# Shaping a minibinder against a bacterial four helix bundle protein

Target, a bacterial four helix bundle protein: MRVWSGGVALAEAVYAATRTFPEDERFGLTSQLRRAAVSIPSNIAEGWGRGSRADYRRFVIVARGSLYEVETQLLLSHRFGFLAQEAYADLRNQTQALSRQLQAMVRSLSASPQSP

Starting minibinder: SDFDPKNIDENVDKAIEETKKGLPPADLKALQKIAAKLKKAYKESPEKALEFLEKAFAEAGGSDELQILTKFLAGKALGNENFAKFSEFADSQQ

Predicted structure:
């Protein structure tokens, strides 16, 4: 479950980075960014427990949507001055690596099984 | 997250509202133009919206910010299968 572990690691990094966000953002960007980050490994885990490849694939695609939300909220956090350039670049790299893992997983779940 | 065809205009408008304070004026104008065309494309069909977003993403090459924002709009506007197609297209542009 490497993609799940990557999702957990991203969520941990988001929690660490958002601890220094302004208190005014507690129910704004801090909450929204943490929620989006946690939903990535949560959707992967739920899809893993499903009884079909089509259901699993659908949950992995939802996780990709959550990753795009994280990317946007990181960009906004950087633009608002909450994330320094170095911290933003590190998190951006993590989101890009996870994006490649999620796409590989979608491709694997889209491939035809050995029998129809 | 929650896809509902009746709410596409509202989802797109909310996405713009969430991002507008963080954008330089030129980037905001570009995003608003993309959003307006996306709404028009969706009225024709969900497939036209997909085609438009793929073109918008490709044209945003050279601007990491516009590419991030276009992906965000795609997540708000497309249903699960069309979003999967968009995401595969976006990866192919790297």
């Amino acid at each position: 479950m490497r993609v799940w572990s990557g999702g957990v690691a991203l969520a941990e990094a988001v929690y660490a980075a958002t601890r220094t966000f302004p208190e005014d953002e507690r129910f704004g960007l801090t909450s929204q960014l943490r929620r989006a980050a946690v939903s990535i490994p949560s959707n992967i885990a739920e899809g893993w427990g499903r009884g079909s490849r089509a259901d699993y694939r659908r949950f992995v695609i939802v996780a990709r949507g959550s990753l795009y939300e994280v990317e946007t909220q990181l960009l906004l956090s950087h633009r608002f001055g909450f994330l320094a350039q170095e911290a933003y670049a590190d998190l951006r790299n993590q989101t890009q690596a996870l994006s490649r893992q999620l796409q590989a997983m979608v491709r694997s779940l889209s491939a035809s099984p050995q029998s129809p | 997250s929650d896809f509902d065809p009746k709410n596409i205009d509202e989802n797109v408008d909310k996405a713009i509202e969430e991002t507008k304070k963080g954008l330089p004026p030129a980037d905001l104008k570009a995003l608003q133009k993309i959003a307006a065309k996306l709404k028009k494309a969706y009225k024709e069909s969900p497939e036209k919206a997909l085609e438009f977003l793929e073109k918008a993403f490709a044209e945003a090459g050279g601007s990491d910010e516009l590419q991030i924002l276009t992906k965000f709009l795609a997540g708000k506007a497309l249903g699960n299968e069309n979003f999967a197609k968009f995401s595969e297209f976006a990866d192919s542009q790297q």

None of these binders was made or assayed; all structures and effects on binding are computed predictions.

## Binder helix 5

The first variant was F83→I. In helix 5 of the binder, F83 lay against target residues I61, R64, G65 and Y68. The modelled interaction got weaker, and the starting sequence remained the working design. Isoleucine only grazed target I61 and R64, and binder N80 lost its hydrogen bond to the backbone of target R58. Glycine leaves room on a helix surface, and a broad ring probably covered the space over target G65 better than a short, branched side chain could.

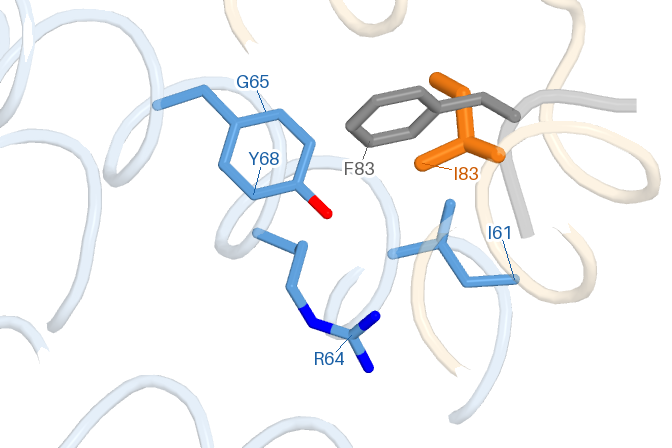
F83→I is shown with target I61, R64, G65 and Y68, with the old side chain in gray, the new one in orange and target residues in blue. These views use one predicted model apiece and draw its polar contacts as dashes; the discussion ignores those that don't recur across predictions.

E88→Q + D91→S removed two negative charges from the same helix. Binder E88 had only brushed target Q103 and R107, while D91 formed a salt bridge with target R64 and rested on Q103. Predicted affinity was essentially unchanged, and the pair was not kept. Binder Q88 remained peripheral, and S91 hydrogen-bonded to target R64 while still touching Q103. A neutral polar contact apparently could stand in for the salt bridge.

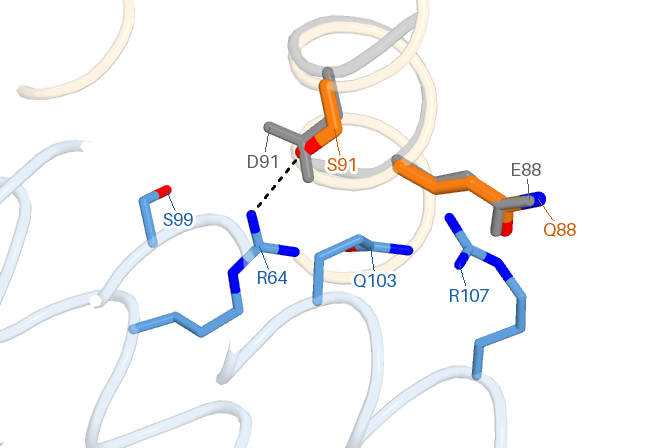
E88→Q + D91→S is shown with target R64, S99, Q103 and R107.

Next came N80→F. Binder N80 touched target R58 and I61 and hydrogen-bonded to the R58 backbone. The predicted effect was positive, and this became the working design. Phenylalanine kept both neighbours but gave up the hydrogen bond; the binder also lost the E81 salt bridge to target R57 and the S87 hydrogen bond to target Y68. Covering isoleucine and the hydrocarbon stem of arginine with a nonpolar group probably outweighed those losses.

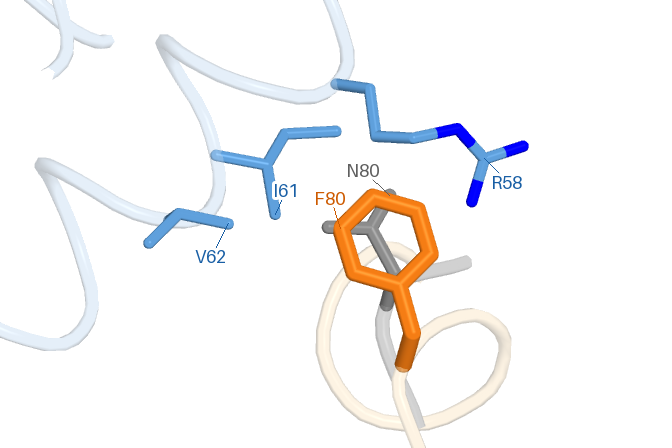
N80→F is shown with target R58, I61 and V62.

In E81→R + E88→P, binder E81 had no persistent target contact, and E88 was by then paired with target R57. Predicted affinity was far lower, and both changes were dropped. No reliable bound arrangement emerged. Proline could have disrupted helix 5, and the added arginine could have been repelled by this arginine-rich surface, but their effects could not be separated.

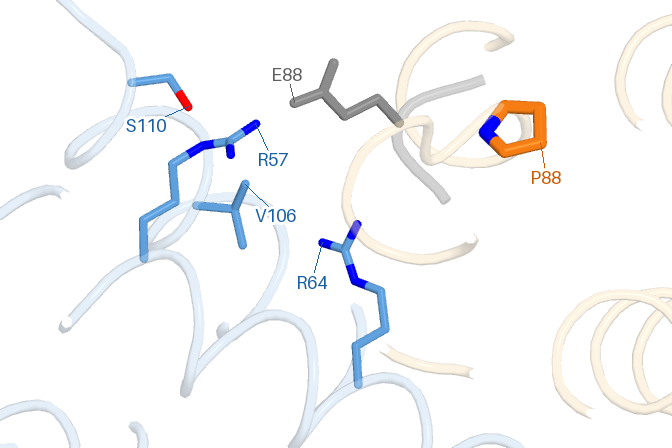
E88→P is shown with target R57, R64, V106 and S110, the variant being overlaid on the earlier design's pose.

## The target surface from I61 to L76

S1→E + F72→Y altered the binder's N terminus, which made no lasting contact, and a helix 4 ring that sat on target T72. The modelled interface neither improved nor deteriorated appreciably, so the working design stood. Binder E1 stayed out of contact, while Y72 touched target E69 as well as T72. Tyrosine retains the aromatic ring, which likely made it an easy substitute.

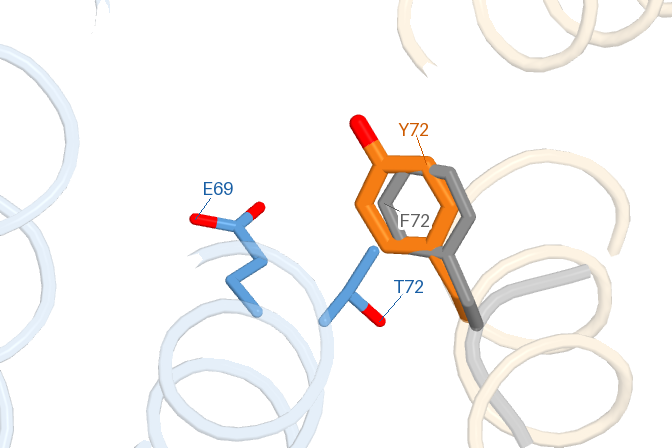
F72→Y is shown with target E69 and T72.

The next variant was T19→V + G75→M. Binder T19, in helix 1, leaned on target L76, and G75, in helix 4, had no stable contact. The modelled interface improved, and both changes joined N80→F in the working design. Binder V19 still met target L76, and M75 reached target G65 and E69. Helix 5 contacts shifted too: binder E88 gained a salt bridge to target R107, while F86 left target Y68. Valine offers a leucine a methyl group in place of threonine's hydroxyl, and methionine can fill space and favors a helix more than glycine does. Either change, or both, could have supplied the gain.

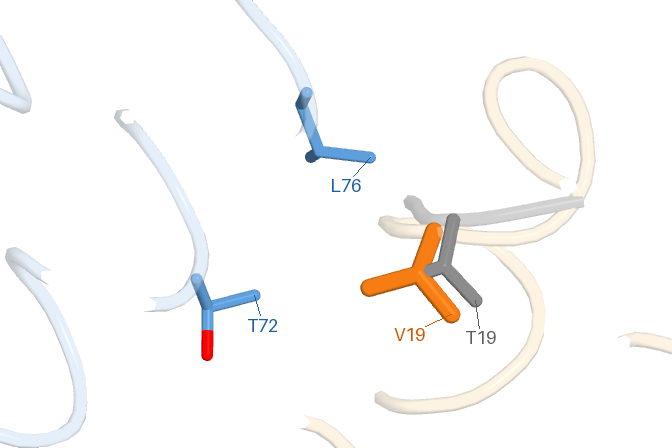
T19→V is shown with target T72 and L76.

F80→I revisited the binder ring that lay on target R58 and I61. Predicted affinity stayed about level, and phenylalanine was retained. Isoleucine touched the same target residues, with some reshuffling along helix 5. Unlike binder position 83, this site seemed to need nonpolar bulk without requiring a ring.

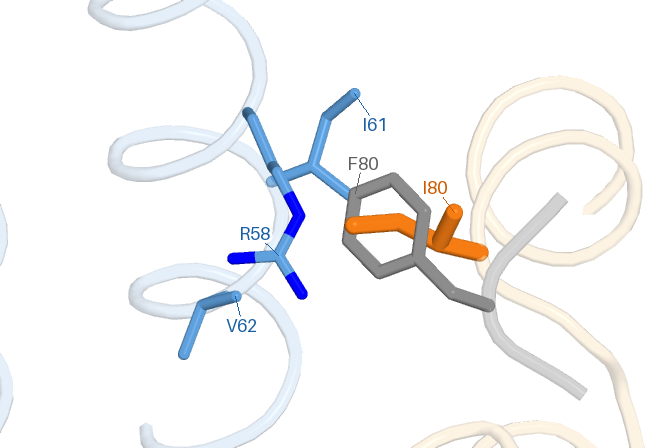
F80→I is shown with target R58, I61 and V62.

## Binder helix 4 and its helix 5 neighbours

I68→P replaced a helix 4 side chain nestled against target E71, T72 and R92. The predicted effect was strongly negative, and isoleucine stayed. Proline lost that packing and showed only a backbone hydrogen bond to target T72. Farther away, binder D91 lost its hydrogen bond to target Y68. Because proline lacks the amide hydrogen that a helix uses, distortion of helix 4 may have compounded the loss of side-chain contact.

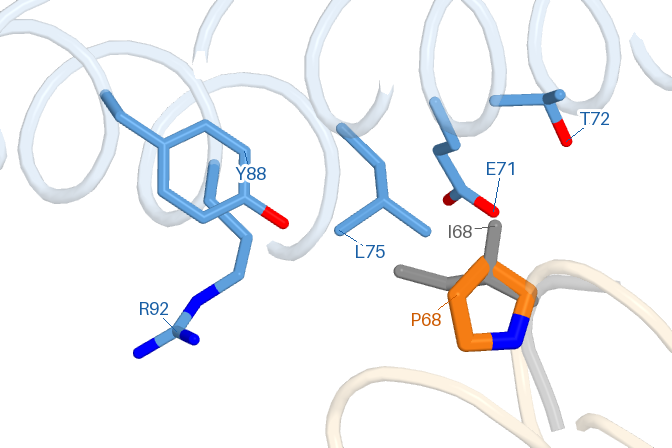
I68→P is shown with target E71, T72, L75, Y88 and R92.

E65→Q + D91→N exchanged two acids for their amides. Binder E65 touched target L75 and formed a salt bridge with R79; binder D91 had a salt bridge to target R64 and contacts with Y68 and Q103. The modelled interaction was about as strong as before, and the pair was set aside. Both salt bridges disappeared, but binder Q65 still touched target L75, and N91 lay on target R64 and Q103 while hydrogen-bonding to Y68 and S99. These ion pairs probably contributed little net energy, as is common when water competes for the charges.

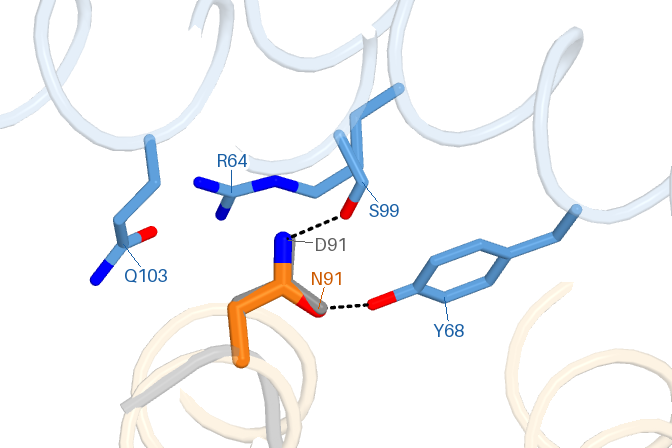
D91→N is shown with target R64, Y68, S99 and Q103.

L69→Y + K71→S affected two helix 4 residues. Binder L69 touched target L75. Binder K71 lay along target Y68 and formed a salt bridge with target E71, although it was also near the positive target R92. The modelled interface deteriorated sharply, and neither change was adopted. Binder Y69 contacted target T72 and L75, while S71 still touched target Y68 but had no salt bridge. Losing the lysine was a plausible cause, though the bulkier tyrosine might also have fitted poorly.

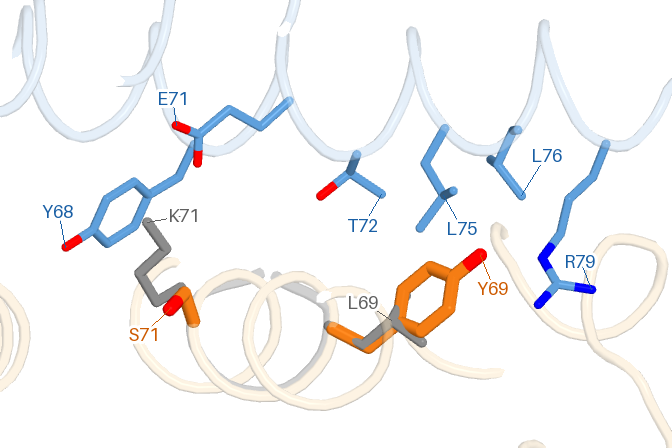
L69→Y + K71→S is shown with target Y68, E71, T72, L75, L76 and R79.

Before F72→T + E81→W, binder F72 rested on target T72, and binder E81 formed a salt bridge with target R58. This pair was expected to reduce affinity greatly and was discarded. The new threonine hydrogen-bonded to target T72, whereas the tryptophan found no regular partner. Binder F83 also came off target I61, and binder E88 lost target R107. The added hydrogen bond apparently could not repay the lost ring and helix 5 contacts, though neither change could be blamed individually.

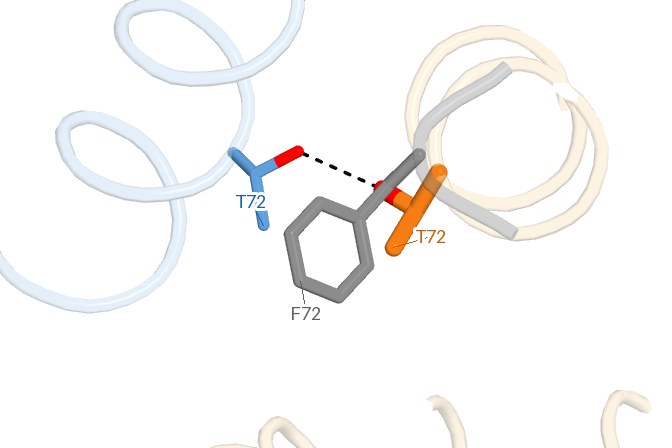
F72→T is shown with target T72.

E65→K + F72→I reversed the charge of the binder residue beside target L75 and R79 and replaced the ring on target T72. Predicted affinity was lower, so the working design was unaltered. Binder K65 still touched target L75 but lost the salt bridge, and I72 touched target E69 and T72. Since glutamine had been tolerated at position 65, the missing bridge alone was an unlikely explanation. A positive charge near target R79, the loss of the ring, or both could have been responsible.

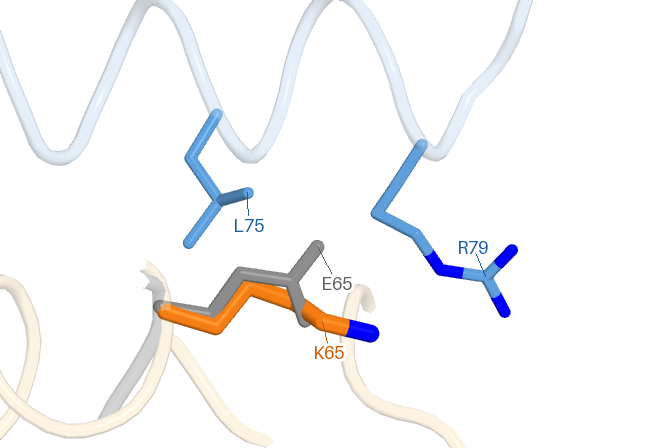
E65→K is shown with target L75 and R79.

## Contacts around target F80 and Y68

K21→E reversed a charge in binder helix 1, where the lysine lay against the target's F80. The predicted effect was negligible, and lysine was kept. Glutamate touched the same ring, suggesting that this contact relied on the hydrocarbon stem the two residues share more than on charge.

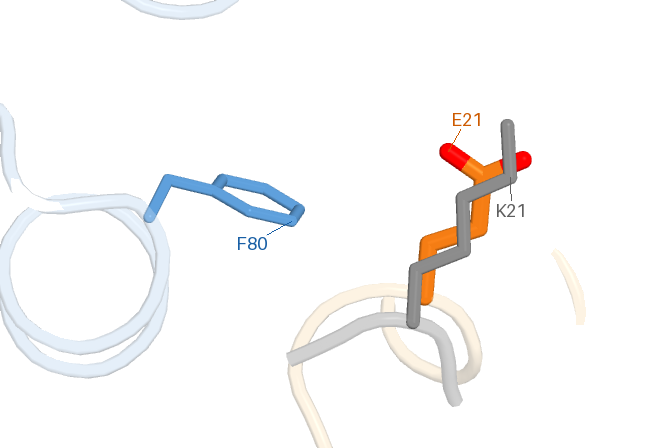
K21→E is shown with target F80.

K71→F changed only the binder lysine that lay on target Y68 and paired with target E71, close to R92. The modelled interaction got much weaker, and the change was rejected. The variant could not be placed on the target with confidence, so its contacts were unknown. Phenylalanine might have seemed a natural partner for tyrosine, but lysine offers both a flexible stem and a charge for the neighbouring glutamate. That combination probably mattered, consistent with the earlier variant containing serine here.

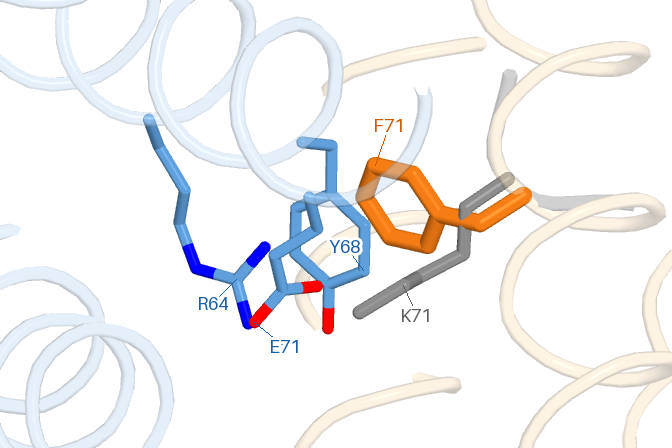
K71→F is shown with target R64, Y68 and E71.

D91→E lengthened the binder acid that contacted target R64, Y68 and Q103. Predicted affinity hardly moved, and aspartate remained. Glutamate lost the salt bridge to target R64 but lay against R64 and Q103 and hydrogen-bonded to Y68 and S99, as asparagine had. This polar patch seemed to accept several bonding patterns.

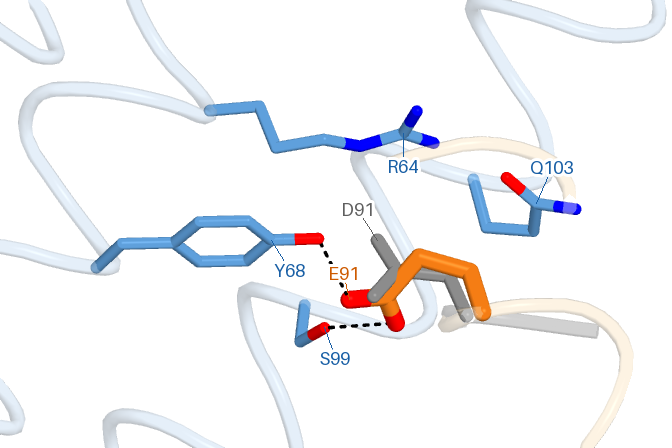
D91→E is shown with target R64, Y68, S99 and Q103.

I68→W + K71→L replaced the binder isoleucine on target E71, T72 and R92 and the binder lysine on target Y68 and E71. The predicted effect was severely negative, and the pair was not carried forward. No dependable bound structure was obtained. Tryptophan may have been too large for the site, and leucine could not pair with glutamate. The result fitted the other substitutions at binder position 71 but did not isolate the cost of tryptophan.

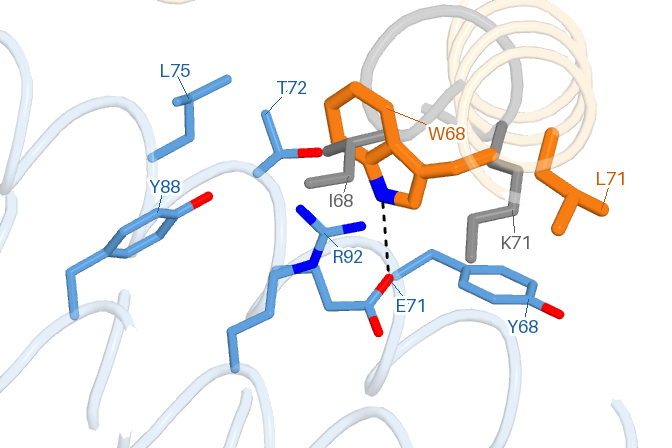
I68→W + K71→L is shown with target Y68, E71, T72, L75, Y88 and R92.

## The interface as a whole

The best design carried T19→V + G75→M + N80→F. Its predicted affinity was far higher than that of the starting binder, and its interface was modelled with confidence.

Best design: SDFDPKNIDENVDKAIEEVKKGLPPADLKALQKIAAKLKKAYKESPEKALEFLEKAFAEAGGSDELQILTKFLAMKALGFENFAKFSEFADSQQ

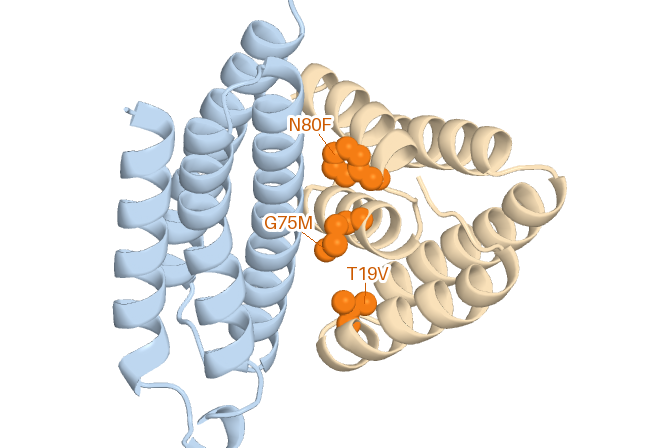
The whole final complex is shown with the target in pale blue, the binder in pale orange and the side chains that differ from the start as orange spheres.

The predictions favored a binder whose helices 4 and 5 covered the target helix running from R58 to R79. They favored phenylalanine over isoleucine at binder position 83, above target G65 and Y68, and either residue at position 80, against target R58 and I61. In helix 4 they favored isoleucine at 68 and lysine at 71, the latter lying on target Y68 and pairing with target E71. Binder V19 and M75 were favored as a pair, and an aromatic ring at binder position 72 looked safest, although it was only ever replaced alongside other changes.

Binder positions 21 and 91 accepted the charged or polar alternatives tried, and the acids at 65 and 88 could become glutamine in paired variants. The predictions argued against proline in the contact helices and against replacing binder K71, and more tentatively against adding positive charge beside the target's arginines or trading nonpolar contact for a small polar side chain.